Researcher: A tryptophan sits in a loop of the target, just after two aspartates. The protein is ScmD, a SynChlorMet cassette protein from Euryarchaeota, or possibly one domain of it, and the binder is a nanobody.

Target: MKYSQLPVANPSIVFREELDDWALLFDPDTGEAYGINPVGAYIWKELGGSKNFTDLIDKLRSVFDEMPETASGDVAAFLDDLVARGYAGFEVNRA

Starting nanobody: DVQLVESGGGLVQPGGSLRLSCAASGRSLSFNDMGWFRQAPGKAREFVVAITYNGKTYDAVSLEGRFTISRDNAKNTVYLQINSLRPEDTAVYYCASTGPFGSPGWGNESGFAYWGQGTLVTVSS

Predicted structure:
């Protein structure tokens, strides 16, 4: 399991659901727009709502049919991409 | 960890048809959007056609519907049917996949995270 703790959504990122089976993440600081499919949109919304990675995977499997056995790897790769783009990140504890 | 391997390229006559395959390994791509691009000699690589994870398709308008994408998720494979082949269709054809659950845009190469090595289609007059 790559994530023992879920990243949190960057509050600066604008989320907008579109019709036709996709949604948009928009970074107003860079002007970048990033399209996500319905599974990605669900994951985005759950970054603040799921307890941990396992909880997120369980929810995905209950909501979406035909989740493959490799789903946790796919979700981890997606979260890596969001973190790399600055769309999500981990809280920093500073002493 | 995702590997895409195209096959089915070769020499065909004008007016003919050809079916290309793209086999994926390392990961299921059931929740990835898939696409085909091509690069003719001396030209930039260009978008041909894409299919969403749930089966919707989009093609380049300039190709007049001669290119049809399909997918078989049980085989982790994507296909490109090319009909009414013309000499200007001569190119290396590339299979590509978005990252899982992401779709930064159709026809934009920067939205595709994984690429195959390509398969050559030659249409001789």
């Amino acid at each position: 399991m790559k994530y023992s703790q879920l990243p949190v959504a960057n509050p600066s990122i604008v989320f907008r659901e579109e019709l036709d089976d996709w949604a948009l993440l928009f970074d107003p600081d860079t002007g970048e727009a990033y399209g996500i499919n319905p599974v990605g949109a669900y994951i985005w919304k759950e970054l603040g709502g799921s307890k941990n990675f396992t909880d997120l995977i369980d929810k995905l499997r209950s909501v979406f049919d035909e989740m493959p056995e490799t789903a946790s790897g796919d979700v981890a790769a997606f979260l890596d991409d969001l973190v790399a783009r600055g769309y999500a990140g981990f809280e920093v504890n500073r002493a | 960890d995702v590997q895409l391997v195209e096959s089915g390229g070769g020499l065909v006559q004008p007016g003919g048809s050809l079916r290309l395959s793209c086999a994926a390994s390392g990961r299921s791509l059931s929740f990835n959007d898939m696409g085909w691009f091509r690069q003719a000699p001396g030209k930039a690589r260009e978008f041909v056609v894409a299919i969403t994870y749930n089966g919707k398709t989009y093609d380049a308008v300039s190709l007049e519907g001669r290119f049809t994408i399909s997918r078989d998720n049980a085989k982790n494979t994507v296909y490109l049917q090319i009909n009414s082949l013309r000499p200007e269709d001569t190119a290396v054809y590339y299979c590509a996949s978005t990252g899982p659950f992401g779709s930064p845009g159709w026809g934009n190469e920067s939205g595709f995270a994984y690429w195959g090595q390509g398969t050559l289609v030659t249409v001789s007059s």

How does the nanobody sit?

Modeller: Every structure and outcome here is predicted, and none is measured. Numbering runs sequentially along each chain, without an antibody scheme. In CDR3, Phe101 lies against two target helices, while its backbone and that of Ser103 hydrogen-bond to target Asn37 and Gly35. Nanobody Arg27 and Lys56 form salt bridges with target Asp74 and Asp21.

Researcher: Each step mutates the nanobody and is compared with the working design, the best so far. What about serine 28 to lysine with glycine 102 to arginine?

Modeller: The pair is expected to help and becomes the working design. Gly102 only brushed the target. Arg102 packs against target Tyr34, hydrogen-bonds to the Gly35 backbone and pairs with Asp81, though positive Arg85 is close. Lys28 makes no lasting contact, so arginine is the likelier contributor.

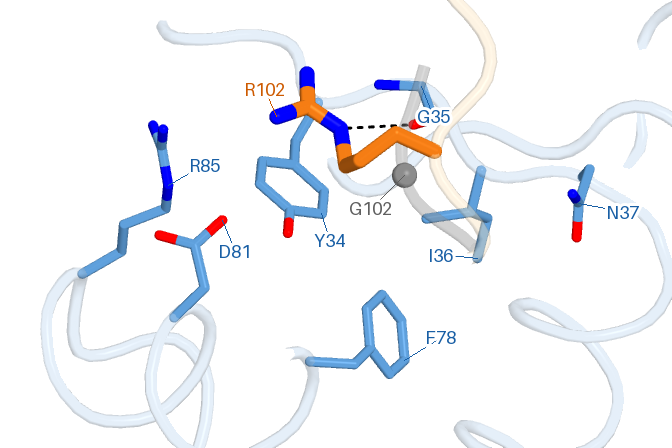
Glycine 102 to arginine near target Tyr34, Gly35, Asp81 and Arg85, with the old side chain gray, the new orange and the target blue. Here and below, any dashes link polar atoms that lie close in one sampled model; the text goes by what most predictions agree on, which may be fewer bonds.

Researcher: Arginine 27 to asparagine, with phenylalanine 101 to aspartate?

Modeller: This is predicted to weaken binding greatly, leaving no reliable pose. Arg27 paired with target Asp74, and Phe101 lay against Val39, Ile43, Val75 and Phe78. Losing a salt bridge or pushing a charge into that oily patch could each be responsible.

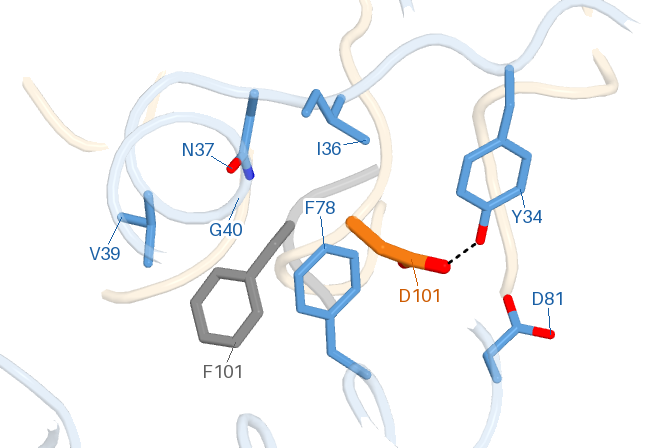
Phenylalanine 101 to aspartate near target Val39 and Phe78.

Researcher: Leucine 29 to phenylalanine, with tryptophan 106 to threonine?

Modeller: That is expected to be a stronger binder, and both mutations stay. Trp106 only grazed target Trp22, whereas Thr106 packs against it, perhaps because a smaller side chain fits closer. Position 29 has no stable contact before or after.

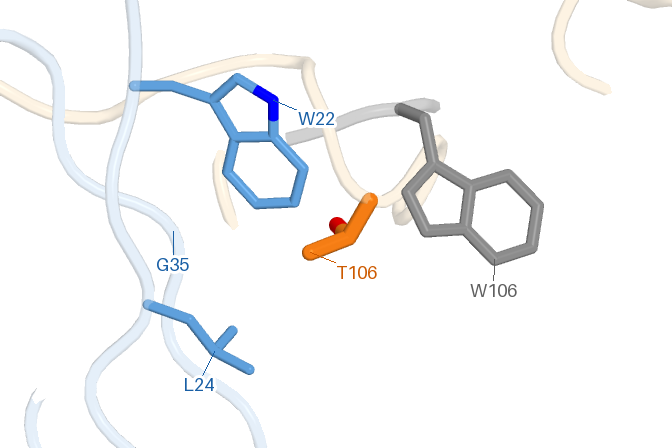
Tryptophan 106 to threonine near target Trp22, with the old binder overlaid on the new pose.

Researcher: Glycine 107 to glutamine?

Modeller: It is predicted to be beneficial and joins the working design. Neither residue holds a contact with the target, so the interface offers no explanation. Replacing a flexible glycine might steady CDR3.

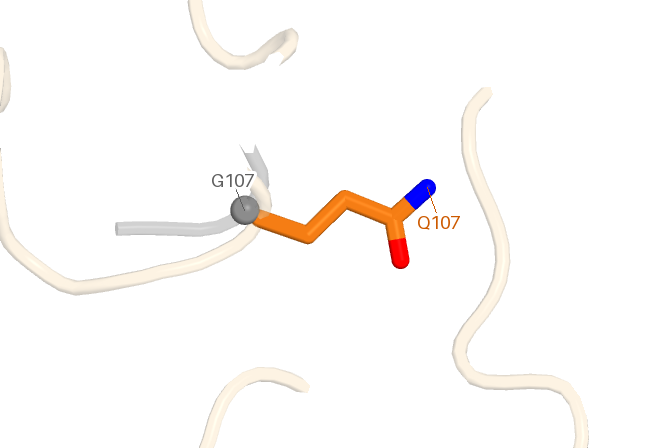
Glycine 107 to glutamine, with no target residue close enough to draw.

Researcher: Serine 103 to glycine, with glycine 105 to arginine?

Modeller: Together they are expected to hurt badly. Gly103 keeps the backbone hydrogen bond but loses serine's packing on target Trp22, Gly35 and Ile36, and Arg105 merely skims Ala33. Nanobody Tyr58 and Thr106 also leave Trp22, and Lys56 loses a salt bridge with target Asp20, suggesting that this whole side loosens.

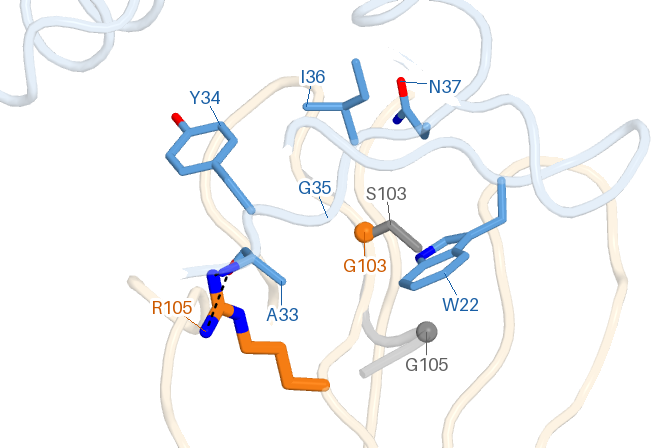
Serine 103 to glycine and glycine 105 to arginine near target Trp22, Ala33 and Gly35.

Researcher: Arginine 102 to serine?

Modeller: This alone is predicted to diminish binding sharply. Serine hydrogen-bonds to target Tyr34 but gives up the packing there, the bond to Gly35 and the Asp81 salt bridge. Nanobody Tyr58 and Ser103 lose Trp22 too. Arginine's reach probably helps seat the surrounding loop.

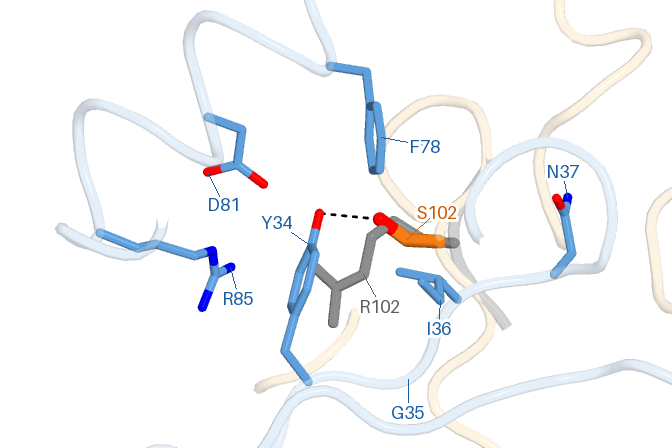
Arginine 102 to serine near target Tyr34, Gly35 and Asp81.

Researcher: Phenylalanine 31 to leucine, with threonine 106 to alanine?

Modeller: The result is expected to be a weaker binder. Phe31 rested on target Pro68, while leucine only brushes Glu66. Ala106 still meets Trp22, which points toward the lost ring, though the two effects are not separated.

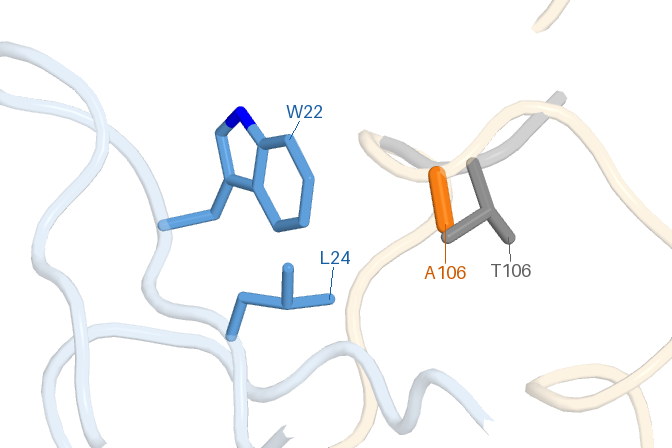
Threonine 106 to alanine near target Trp22 and Leu24.

Researcher: Phenylalanine 112 to tyrosine?

Modeller: It is predicted to be strongly deleterious. Neither ring has a lasting target contact, yet nanobody Tyr58 and Thr106 come off target Trp22. The added hydroxyl may disturb how CDR3 folds, an indirect effect that the contacts cannot establish.

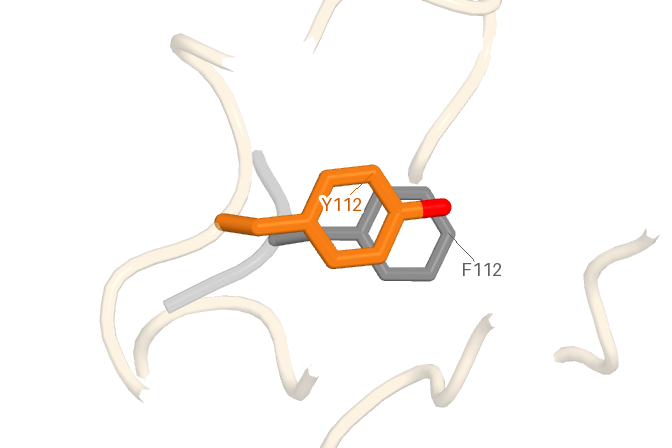
Phenylalanine 112 to tyrosine, with no target residue close enough to draw.

Researcher: Serine 103 to aspartate, with glycine 105 to leucine?

Modeller: Expect these to hurt considerably. Asp103 keeps the backbone bond, and Leu105 packs on target Trp22 and Gly35, more than glycine did. But nanobody Tyr58 and Thr106 lose Trp22 and Lys56 loses Asp20, so the new packing may displace more useful contacts.

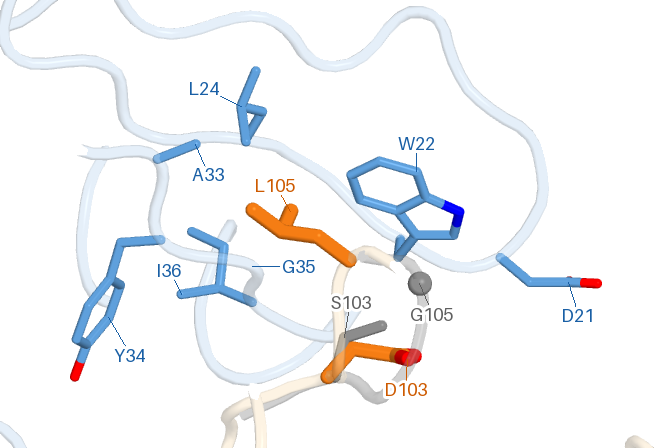
Serine 103 to aspartate and glycine 105 to leucine near target Trp22 and Gly35.

Researcher: Phenylalanine 101 to methionine, with arginine 102 to glutamate?

Modeller: The combination is predicted to weaken binding. Methionine retains all of phenylalanine's partners. Glutamate keeps target Tyr34 and pairs with Arg85, but loses the Gly35 bond and faces negative Asp81. Nanobody Lys56 and Tyr58 also lose contacts with the Trp22 loop. The charge reversal seems the likelier cause.

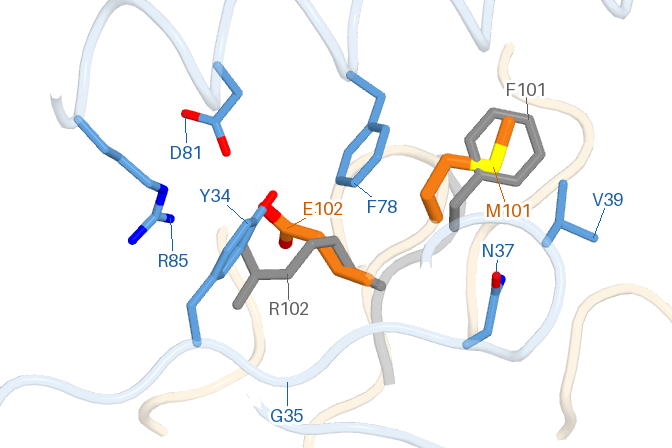
Phenylalanine 101 to methionine and arginine 102 to glutamate near target Phe78, Asp81 and Arg85.

Researcher: Serine 103 to aspartate on its own?

Modeller: That is expected to be a much weaker binder, so aspartate needs no accompanying leucine to do harm. It keeps the backbone bond, trades packing on target Gly35 for Asn37, and nanobody Tyr58 again leaves Trp22. A larger, negative group may fit poorly so near the target's acidic loop.

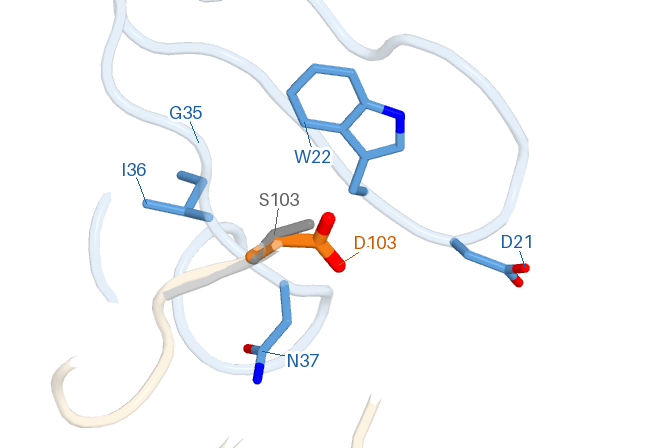
Serine 103 to aspartate near target Asp21, Trp22 and Asn37.

Researcher: Serine 103 to threonine, with threonine 106 to aspartate?

Modeller: These are predicted to diminish binding. Thr103 makes the same trade toward target Asn37, and Asp106 lets go of Trp22. Nanobody Tyr58 loses Trp22 as well, and Arg102 loses its bond to Gly35. Either the extra methyl or the new charge could be the cause.

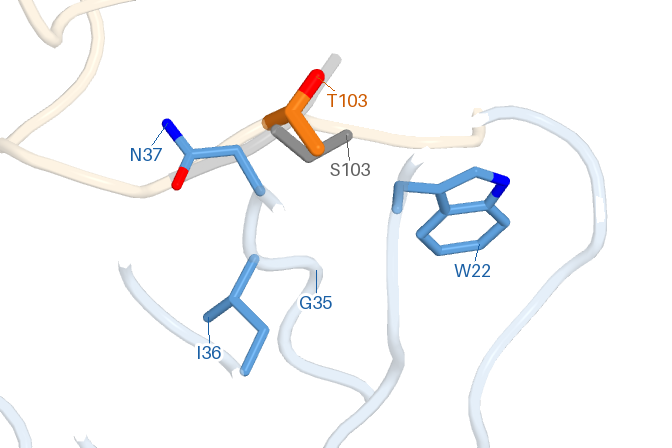
Serine 103 to threonine near target Trp22, Gly35 and Asn37.

Researcher: Aspartate 33 to histidine, with arginine 102 to leucine?

Modeller: The pair is expected to hurt severely, and no dependable pose emerges. Asp33 had no stable target contact. Leucine cannot supply arginine's side-chain hydrogen bonds or charge, which fits the serine result, though histidine may contribute.

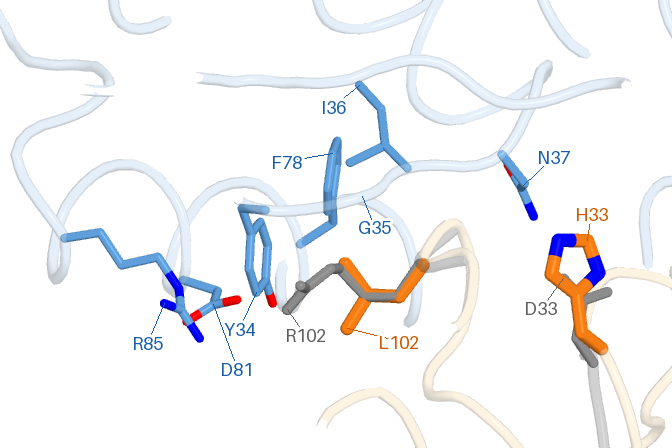
Aspartate 33 to histidine and arginine 102 to leucine, with target Tyr34, Gly35 and Asp81.

Researcher: Phenylalanine 101 to glutamine, with serine 110 to glycine?

Modeller: This is predicted to boost binding and becomes the working design. Gln101 keeps the backbone bond to target Asn37 and packs on Val39, Gly40 and Phe78, but no longer reaches Ile43, Asp74 or Val75. Gly110 drops a faint touch on Ala33. Nanobody Pro100 gains target Ala77, while Arg102 loses its salt bridge. The contacts hardly explain the gain, but evidently neither the ring nor that bridge is indispensable.

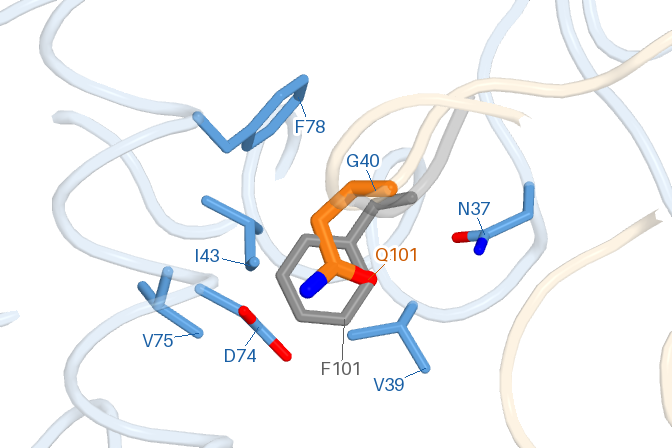
Phenylalanine 101 to glutamine near target Asn37, Val39 and Phe78.

Researcher: Tyrosine 58 to valine, with proline 100 to phenylalanine?

Modeller: They are predicted to be highly deleterious. Tyr58 hydrogen-bonded to target Asp21 and packed on Trp22, and valine does neither. Phe100 keeps Asp74 and swaps Ala77 for Met67, but lacks proline's backbone rigidity. Both losses could matter.

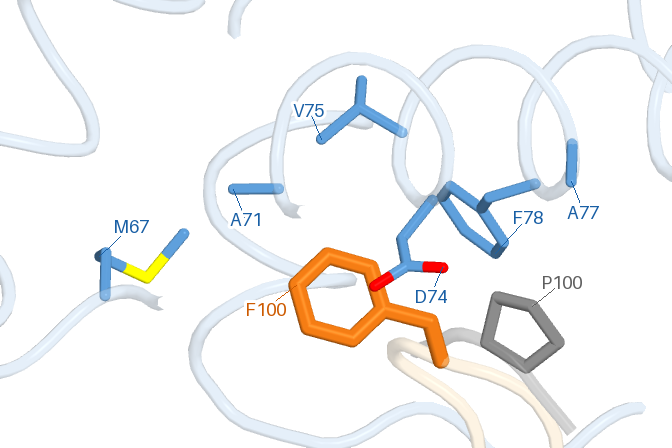
Proline 100 to phenylalanine near target Met67, Asp74 and Ala77.

Researcher: Phenylalanine 31 to asparagine, with proline 100 to asparagine?

Modeller: A far weaker binder is expected, with no trustworthy pose. Phe31 lay on target Glu66 and Pro68, and Pro100 on Asp74 and Ala77. Small polar amides probably replace those nonpolar rings poorly.

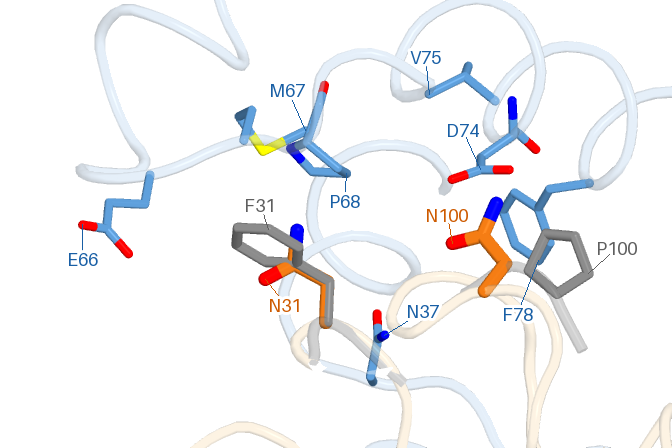
Phenylalanine 31 and proline 100 to asparagine near target Pro68 and Asp74, with the variant overlaid on the earlier pose.

Researcher: Threonine 52 to asparagine, with threonine 106 to isoleucine?

Modeller: Binding is predicted to weaken markedly. The pose shifts, Ile106 lacks threonine's contact with target Trp22, and nanobody Pro100 leaves Ala77. Position 52 holds no target contact either way, so the source of the shift is unclear.

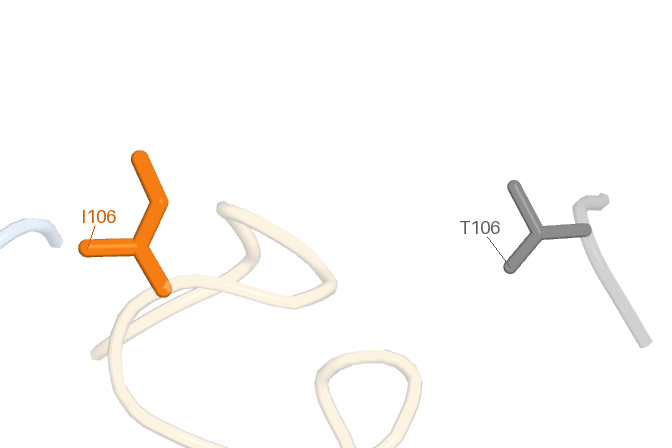
Threonine 106 to isoleucine, with the old binder overlaid on the new pose and no target residue close enough to draw.

Researcher: Arginine 102 to serine, with serine 103 to tyrosine?

Modeller: This is expected to hurt greatly, and no convincing pose remains. Ser102 was already unfavorable alone, and tyrosine probably crowds the space serine occupied among target Trp22, Gly35 and Ile36.

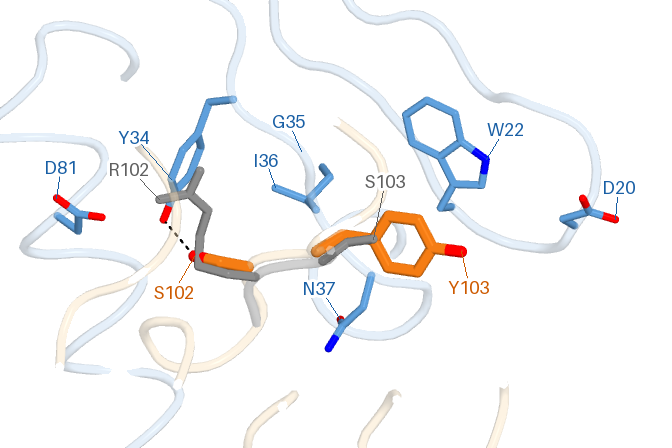
Arginine 102 to serine and serine 103 to tyrosine near target Trp22, Tyr34 and Gly35.

Researcher: Which design comes out best overall?

Modeller: The one carrying Lys28, Phe29, Gln101, Arg102, Thr106, Gln107 and Gly110. It is expected to be a much stronger binder than the start, and its interface is confidently modelled.

Final nanobody: DVQLVESGGGLVQPGGSLRLSCAASGRKFSFNDMGWFRQAPGKAREFVVAITYNGKTYDAVSLEGRFTISRDNAKNTVYLQINSLRPEDTAVYYCASTGPQRSPGTQNEGGFAYWGQGTLVTVSS

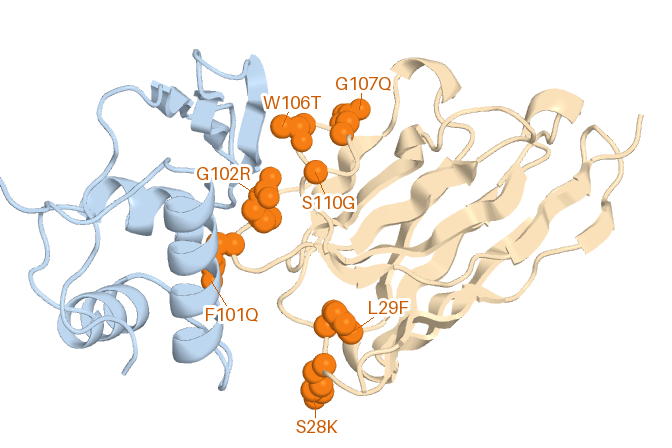
The final complex, with the target pale blue, the nanobody pale orange and changed side chains as orange spheres.

Researcher: So what does this target want from a binder?

Modeller: The predictions favor a CDR3 whose backbone hydrogen-bonds to target Gly35 and Asn37. Nanobody position 101 suits an uncharged side chain that can lie on target Val39 and Phe78, and it need not be aromatic. Position 102 favors arginine, reaching Tyr34 and the Gly35 backbone, and 103 favors a small, neutral serine.

Around that core, the preferred arrangement has nanobody Tyr58 and a compact Thr106 against target Trp22, with positive Lys56 and Arg27 facing Asp20 and Asp74. The rings of nanobody Phe31 and Pro100 cover target Pro68 and Ala77. Most of these preferences rest on paired mutations and are tentative.

The predictions argue against shortening Arg102, enlarging Ser103, placing acidic residues at 101 to 103, or pulling Tyr58 off target Trp22. They also warn against assuming that a residue away from the interface, such as nanobody Phe112, is free to change.